The target is a DUF3077 domain-containing protein from Pseudomonas.

Target sequence: MGNEIPADHGQLGWTVGACTFMEGATKGTRLFRVEPGNCANHAMEQASVLLDSARRASFIGVMDNEPVLVWASHYLSDMAKALMDDAHMGILKKV

Starting minibinder sequence: SEEERNELWRELLAIAAQLDDLLAKMEAAGDVDKVSDEDLDELIDLSKKAIDVLVKLFPDDENVKVLVKVLNYEIEFASSEREIRKALKKQ

Predicted complex (target, then binder):
């Protein structure tokens, strides 16, 4: 097995709850917030899954002219962006 | 030219297949921190190449802009993970 990557950088940090997504009706407001206190590594894993799904949906939507899939990709990618940014803040703040 | 467009199309389809394979490999690892630095760098490289090809093929397509956004977020994801690894080494 060779040298290990550090065991689990996600256990060193937690989501902060600072990142939001999906525009609200009032300027500057958002409908969703990343829930604070979740394992940051798990949040990064979920962001990866959301980005993979978003990429596949948008590719199909572009290639097959399916605008609903492109719109789904827009939402999924914004969720992923909020998750990875929030997790990244939590990891770097932890140490 | 039409020949240049056909080459861009072939390149795009090849990149899409490579991204599918790479992401399947990353998902099989089961944990973000078990994904190799090399795979993260490849994700960045393939995503940048895909963006370049997409903007050449579809310079003003609103739906393609969403795909380009997703690819940019994939680059940010991989870059952020590499940055985290560097920070953990230096603590």
């Amino acid at each position: 097995m060779g040298n290990e990557i550090p065991a689990d950088h996600g256990q060193l940090g937690w989501t902060v709850g600072a990142c939001t997504f999906m525009e609200g009706a009032t300027k500057g407001t958002r409908l969703f917030r990343v829930e604070p206190g979740n394992c940051a590594n798990h949040a990064m894993e979920q962001a990866s899954v959301l980005l993979d799904s978003a990429r596949r949906a948008s590719f199909i939507g572009v290639m097959d002219n399916e605008p609903v899939l492109v719109w789904a990709s827009h939402y999924l990618s914004d969720m992923a962006k909020a998750l990875m940014d929030d997790a990244h803040m939590g990891i770097l703040k932890k140490v | 030219s039409e020949e240049e467009r056909n080459e861009l199309w072939r390149e795009l389809l090849a990149i899409a297949a490579q991204l599918d394979d790479l992401l399947a490999k990353m998902e099989a690892a089961g944990d973000v921190d078990k994904v190799s630095d090399e795979d993260l760098d490849e994700l960045i490289d393939l995503s940048k190449k895909a963006i370049d090809v997409l903007v050449k093929l579809f310079p003003d397509d609103e739906n393609v802009k969403v795909l380009v956004k997703v690819l940019n977020y994939e680059i940010e994801f991989a870059s952020s993970e590499r940055e985290i690894r560097k920070a953990l080494k230096k603590q």

All structures and binding outcomes here are computed predictions, not measurements.

## Candidate 1: L12H+V66Y

Binder L12, in helix 1, rests on target F59, while V66, in helix 3, meets target V70, S73 and H74. Is the L12H+V66Y variant predicted to outperform the starting design at binding?

No, it is predicted to underperform badly. Y66 loses target S73, binder A16 and L67 leave target F59, and binder L71 leaves target R55. A bulky tyrosine or a polar histidine may disturb the close packing, but neither is tested alone. The starting design remains the current lead.

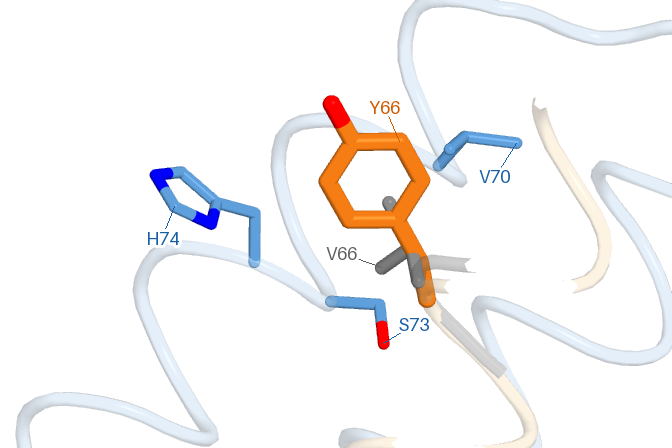
V66Y beside target V70, S73 and H74, with the old side chain gray, the new one orange and target residues blue. Throughout, dashed lines are the polar contacts of just the one model drawn; some don't hold up in repeat predictions, and the text doesn't count them.

## Candidate 2: K69E

Binder K69, in helix 3, hydrogen-bonds to target H74 and S77 and forms a salt bridge with target D78. Would K69E be a predicted gain or loss for binding?

Neither one, so the current lead stays. E69 makes no lasting target contact, and binder D33 slips off target H9. The lysine's bonds seem dispensable, perhaps because water can replace them.

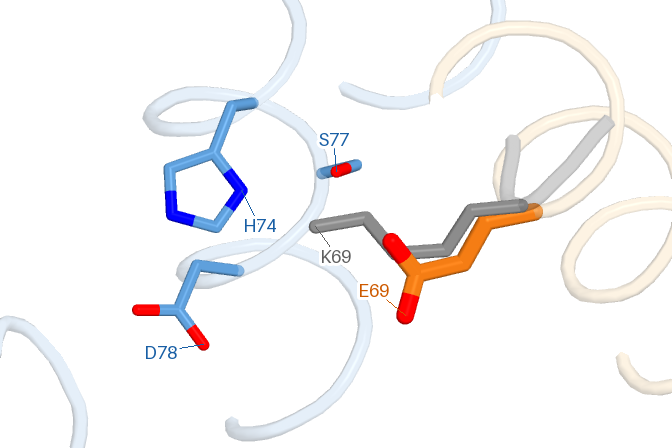
K69E with target H74, S77 and D78.

## Candidate 3: D33S+Y73N

Binder loop residue D33 touches target H9 and lies near the like-charged target D8. Binder Y73, in helix 3, covers target L51, S77, K81 and M84. Is D33S+Y73N expected to enhance or reduce affinity?

It is expected to do neither and is not kept. S33 grazes target N41, while N73 hydrogen-bonds to target S77 and touches K81. The new bond or relief of charge repulsion may offset the lost ring packing.

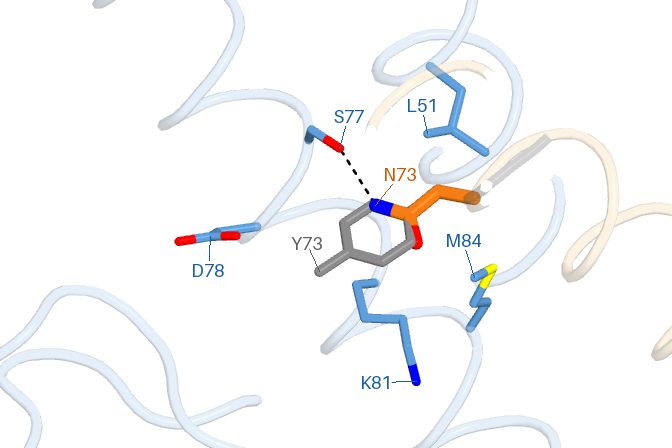
Y73N with target L51, S77, D78, K81 and M84.

## Candidate 4: G30M+E74Q

Binder loop residue G30 brushes target E45. Binder E74, in helix 3, lies against target L51 and R55, forming a salt bridge with the arginine. Is G30M+E74Q a predicted gain-of-affinity change?

No, predicted affinity is essentially unchanged, and the pair is dropped. M30 still only brushes target E45, while Q74 keeps target L51 but releases R55. The salt bridge appears unnecessary.

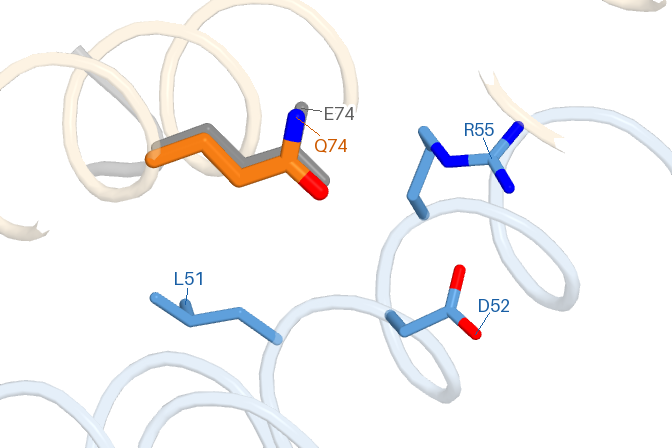
E74Q with target L51, D52 and R55.

## Candidate 5: N63S+A87L

In binder helix 3, N63 touches target V70, and A87 has no consistent partner. Is the N63S+A87L variant predicted to bind more strongly than the current lead?

Yes, it is predicted to be stronger and becomes the current lead. S63 keeps target V70, L87 reaches target V95, and binder D31 no longer sits near the like-charged target D8. The added hydrophobic contact may help, although the edits cannot be credited separately.

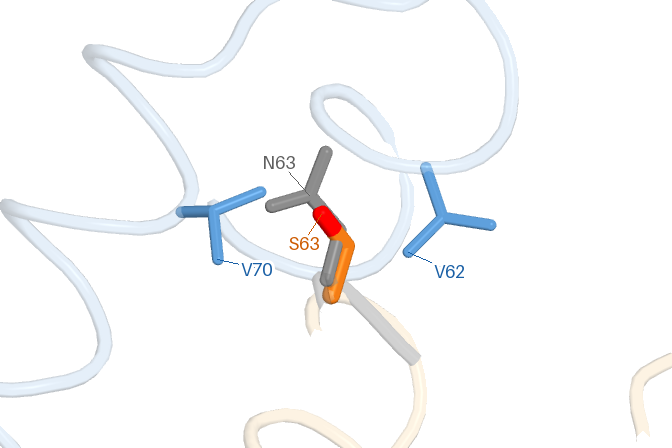
N63S with target V62 and V70.

## Candidate 6: V66T+F77Q

Binder V66 sits on target V70, S73 and H74. Farther along helix 3, F77 meets target M44, S48 and M84. Does V66T+F77Q outperform the current lead in modelled binding?

No, it falls far behind in the prediction and is discarded. The binder cannot be placed reliably, so its new contacts are unknown. Making both hydrophobic side chains polar plausibly removes packing that holds helix 3 on the target.

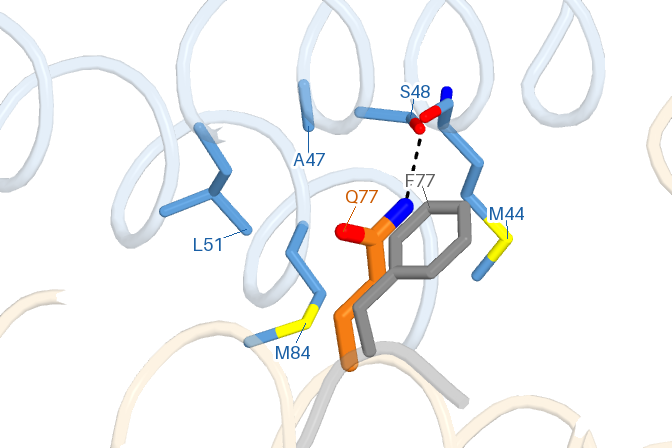
F77Q with target M44, A47, S48, L51 and M84.

## Candidate 7: E27D

Binder E27, in helix 1, has no stable target contact. Would E27D be a gain or a loss for predicted binding?

Neither, and the current lead stands. The shorter D27 lies near target E45, also negative. Any repulsion there seems too mild to matter.

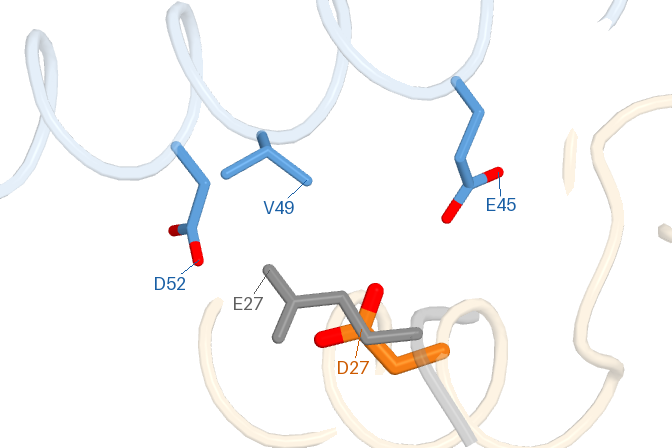
E27D with target E45, V49 and D52.

## Candidate 8: L67S+F77Y

In binder helix 3, L67 contacts target R55, S58 and F59, and F77 contacts target M44, S48 and M84. Is L67S+F77Y expected to be affinity-enhancing or affinity-reducing?

It is expected to be neither and is not kept. S67 hydrogen-bonds to target S58 and still touches F59. Y77 preserves the ring's contacts and hydrogen-bonds to the backbone of target M44. These bonds may balance the lost leucine bulk and the loss of binder E74's salt bridge.

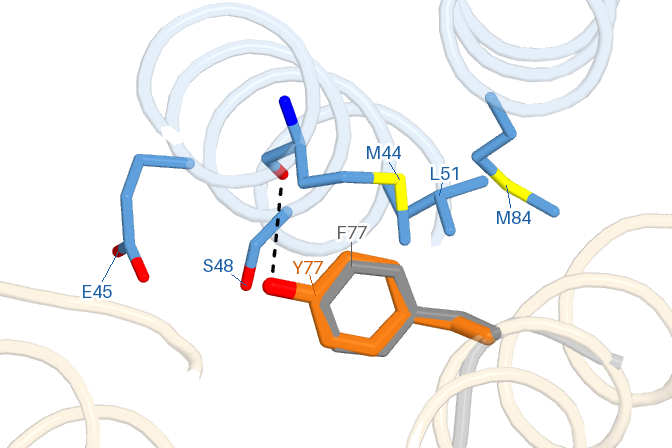
F77Y with target M44, E45, S48, L51 and M84.

## Candidate 9: Y73A+E81K

Binder Y73 spans target L51, S77, K81 and M84, while binder E81, later in helix 3, has no regular partner in the current lead. Does Y73A+E81K bring a predicted gain of affinity?

No, it reduces predicted affinity and is dropped. A73 only skims target L51 and M84, and K81 of the binder only skims target N41 and M44. Losing the ring may leave a gap, though the charge reversal could also contribute.

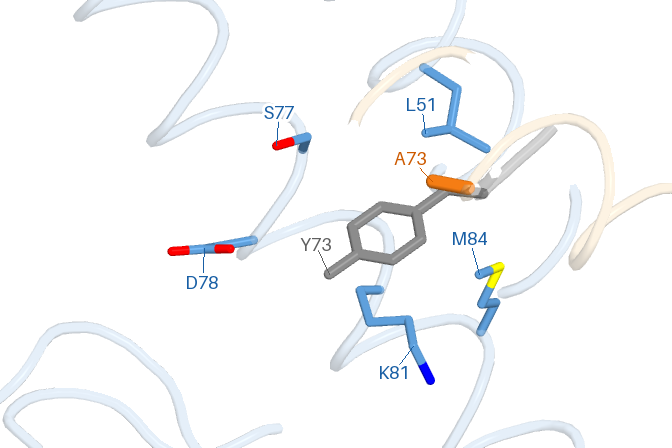
Y73A with target L51, S77, D78, K81 and M84.

## Candidate 10: E27L+Y73F

Binder E27 has no firm contact, and Y73 lies across target L51, S77, K81 and M84. Is the E27L+Y73F variant a stronger predicted binder than the current lead?

No, it is predicted to be weaker and is set aside. L27 grazes target V49 and D52, and F73 keeps the tyrosine's partners except target M84. Binder D31 again approaches target D8. The lost packing or this renewed repulsion could be responsible.

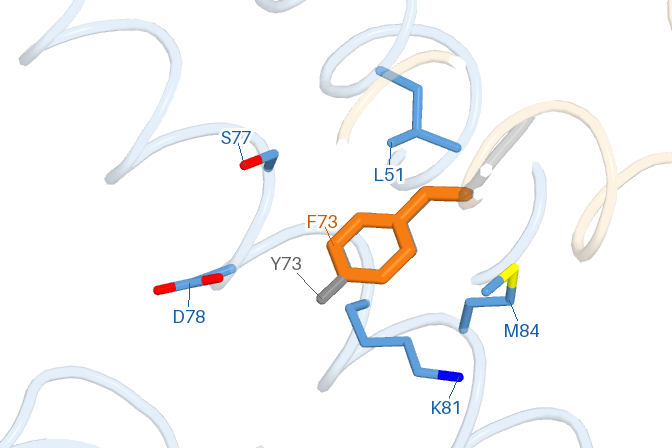
Y73F with target L51, S77, D78, K81 and M84.

## Candidate 11: D31Y

Binder loop residue D31 hydrogen-bonds to target N41 and sits near the like-charged target E45. Is the D31Y variant predicted to outperform the current lead at binding?

No, they are predicted to perform alike, so D31 stays. Y31 lightly touches target E45, and binder S80 settles against target H88. Giving up both a hydrogen bond and a repulsion may be an even trade.

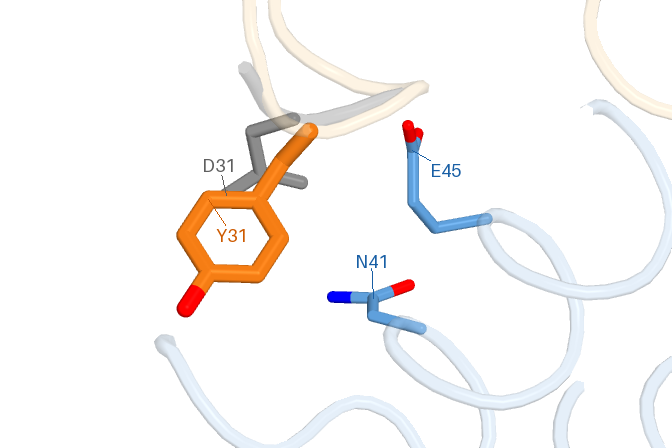
D31Y with target N41 and E45.

## Candidate 12: L13K+Y73Q

Binder L13, in helix 1, just reaches target F59 and M63, while Y73 covers target L51, S77, K81 and M84. Would L13K+Y73Q be a predicted gain or loss for binding?

A predicted loss, so the current lead stays. K13 leans on target M63, and Q73 keeps target L51 and S77 but loses K81 and M84. Ring loss alone is an incomplete explanation, since D33S+Y73N is tolerated. A charge beside hydrophobic target residues may also cost something.

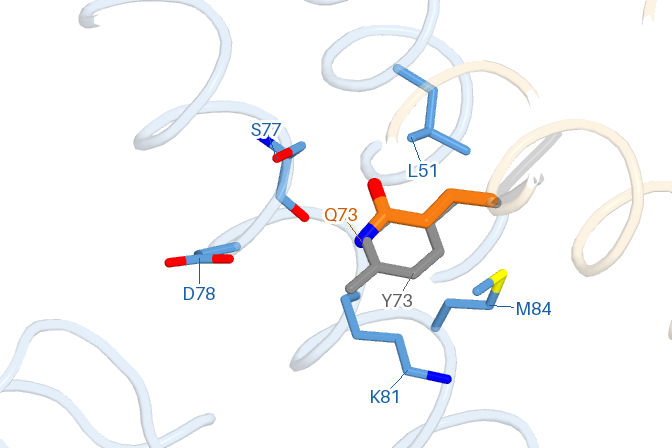
Y73Q with target L51, S77, D78, K81 and M84.

## Candidate 13: W9R

Binder W9, in helix 1, rests against target M63. Is W9R expected to enhance or reduce affinity?

It is expected to enhance it, and W9R joins N63S+A87L in the current lead. R9 makes no persistent target contact, so the contacts do not explain the gain. Arginine may simply suit a water-exposed edge better than tryptophan does.

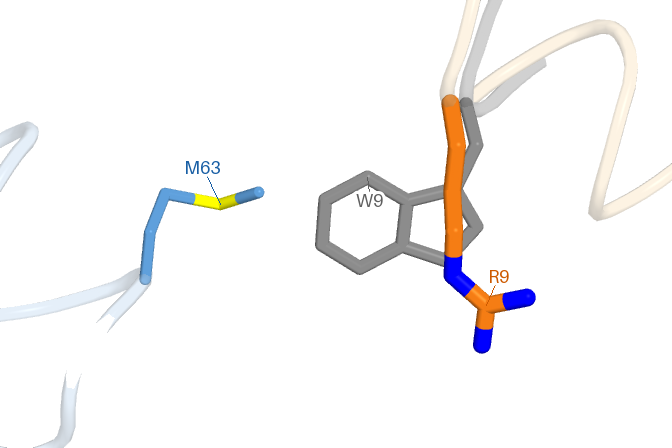
W9R with target M63.

## Candidate 14: S80I

Binder S80, in helix 3, grazes target H88. Is S80I a predicted gain-of-affinity edit?

No, computed affinity stays about level, and S80 remains. I80 contacts target M44 and H88, and binder E83 hydrogen-bonds to that histidine. However, binder V32 loses target M44 and binder I84 loses target H88, so the new packing may merely replace the old.

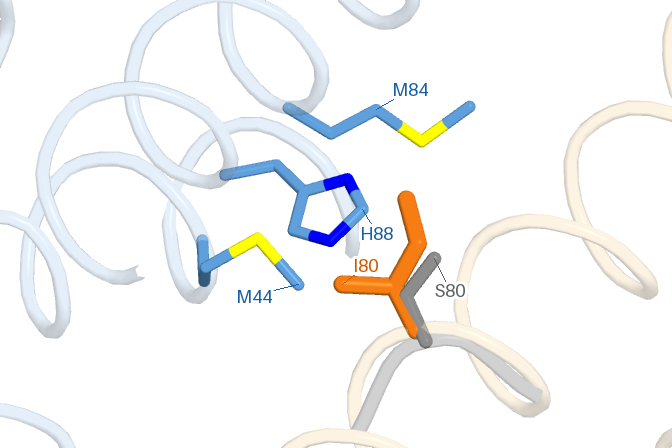
S80I with target M44, M84 and H88.

## Candidate 15: F77L+E81D

Binder F77 nestles against target M44, S48 and M84, and in the current lead E81 hydrogen-bonds to target H9. Is the F77L+E81D variant predicted to be the stronger binder?

No, it is predicted to be weaker and is dropped. L77 keeps those partners and adds target A47 and L51, but the shorter D81 loses target H9, as does binder D33. Leucine may fill the site less well than a ring, or the loosened hold on target H9 may matter.

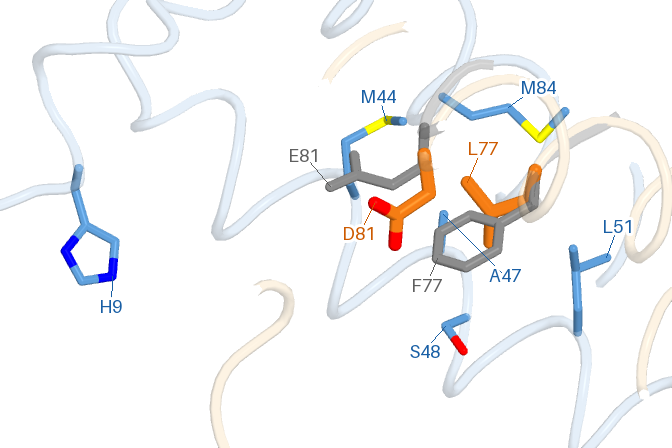
F77L+E81D with target H9, M44, A47, S48, L51 and M84.

## Candidate 16: R10K

Binder R10, in helix 1, has no lasting target partner. Does the R10K variant outperform the current lead in predicted binding?

No, the predictions are alike, and R10 stays. K10 also makes no regular contact, and exchanging positive side chains away from the target probably changes little.

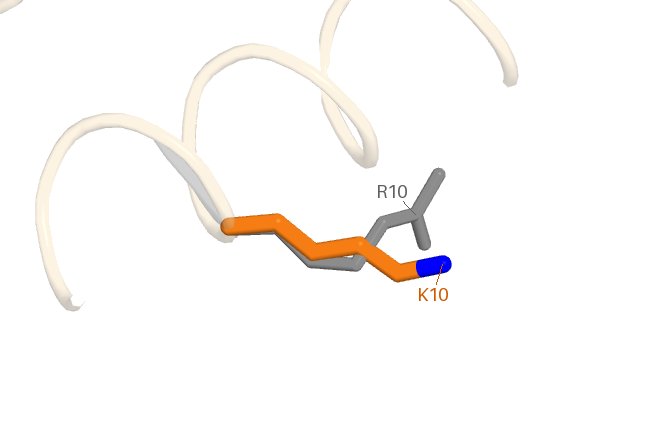
R10K, with no target residue near enough to draw.

## Candidate 17: E74K

Binder E74 touches target L51 and forms a salt bridge with target R55. Would E74K be a gain or a loss for modelled binding?

A large predicted loss, and the edit is discarded. The binder adopts a different placement, with K74 only brushing target V62. Since neutral glutamine is tolerated here, repulsion from target R55 is a likelier cause than the missing salt bridge.

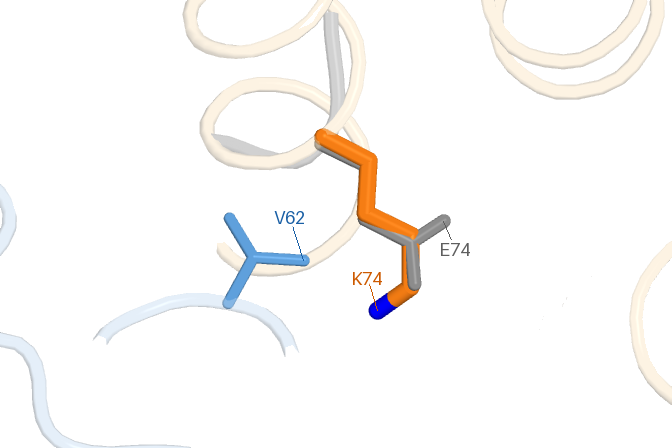
E74K with target V62, the old binder overlaid on the new placement.

## Candidate 18: E27M+Y73H

Binder E27 lacks a stable partner, and Y73 now rests on target L51, S77 and K81. Is E27M+Y73H expected to be affinity-enhancing or affinity-reducing?

It is expected to be reducing and is not kept. M27 reaches target V49. H73 keeps target L51 and K81 and hydrogen-bonds to target S77, which loses its bond to binder K69. The tolerated N73 makes the same exchange, so these contacts do not settle the cause.

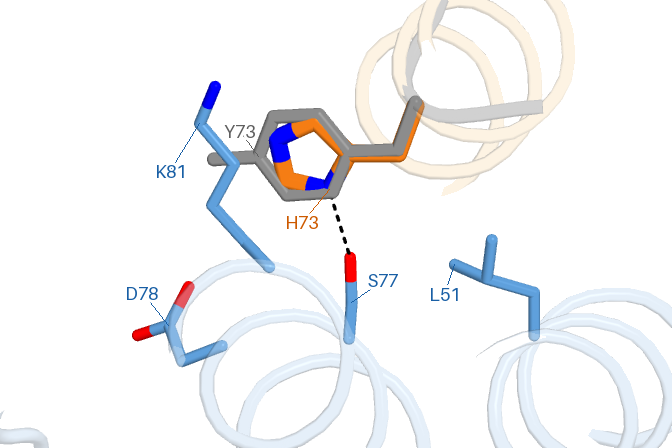
Y73H with target L51, S77, D78 and K81.

## The resulting design

The best design overall is W9R+N63S+A87L, which has a confidently modelled interface and is predicted to bind better than the start.

Final sequence: SEEERNELRRELLAIAAQLDDLLAKMEAAGDVDKVSDEDLDELIDLSKKAIDVLVKLFPDDESVKVLVKVLNYEIEFASSEREIRKLLKKQ

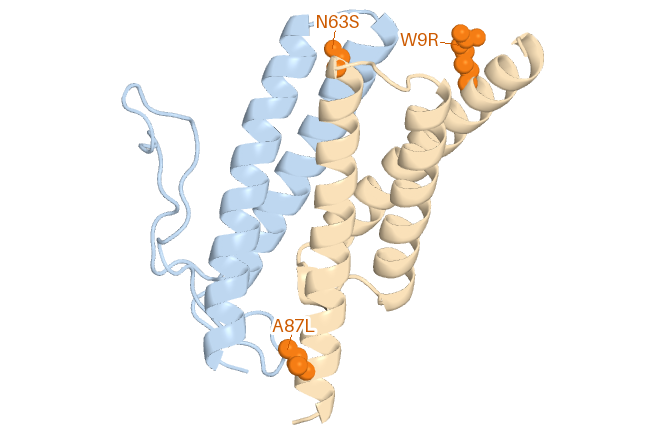
The final complex, with the target pale blue, the binder pale orange and side chains that differ from the start as orange spheres.

## What the predictions favor

Binder helix 3 carries most of the modelled interface. Its V66, L67, V70 and L71 cover the target surface around L51, R55, F59 and V70, while its I84 and L88 gather around target H9. From helix 1, L12, L13 and A16 cover target F59, and D20 pairs with target R55 and R56.

The predictions favor keeping a compact hydrophobic valine at binder position 66, leucine at 12, an aromatic ring at 77 and tyrosine at 73, although asparagine is tolerated at 73 alongside D33S. All these preferences are inferred from paired edits. Position 74 accepts glutamate or neutral glutamine. Arginine is favored over tryptophan at 9, as is serine at 63 together with leucine at 87 over the starting pair.

The predictions argue against a positive charge at 74, facing target R55, and against making 66 and 77 polar together. They also caution against a bulky 66 combined with a polar 12. Added contacts alone, as at 80, need not improve predicted binding.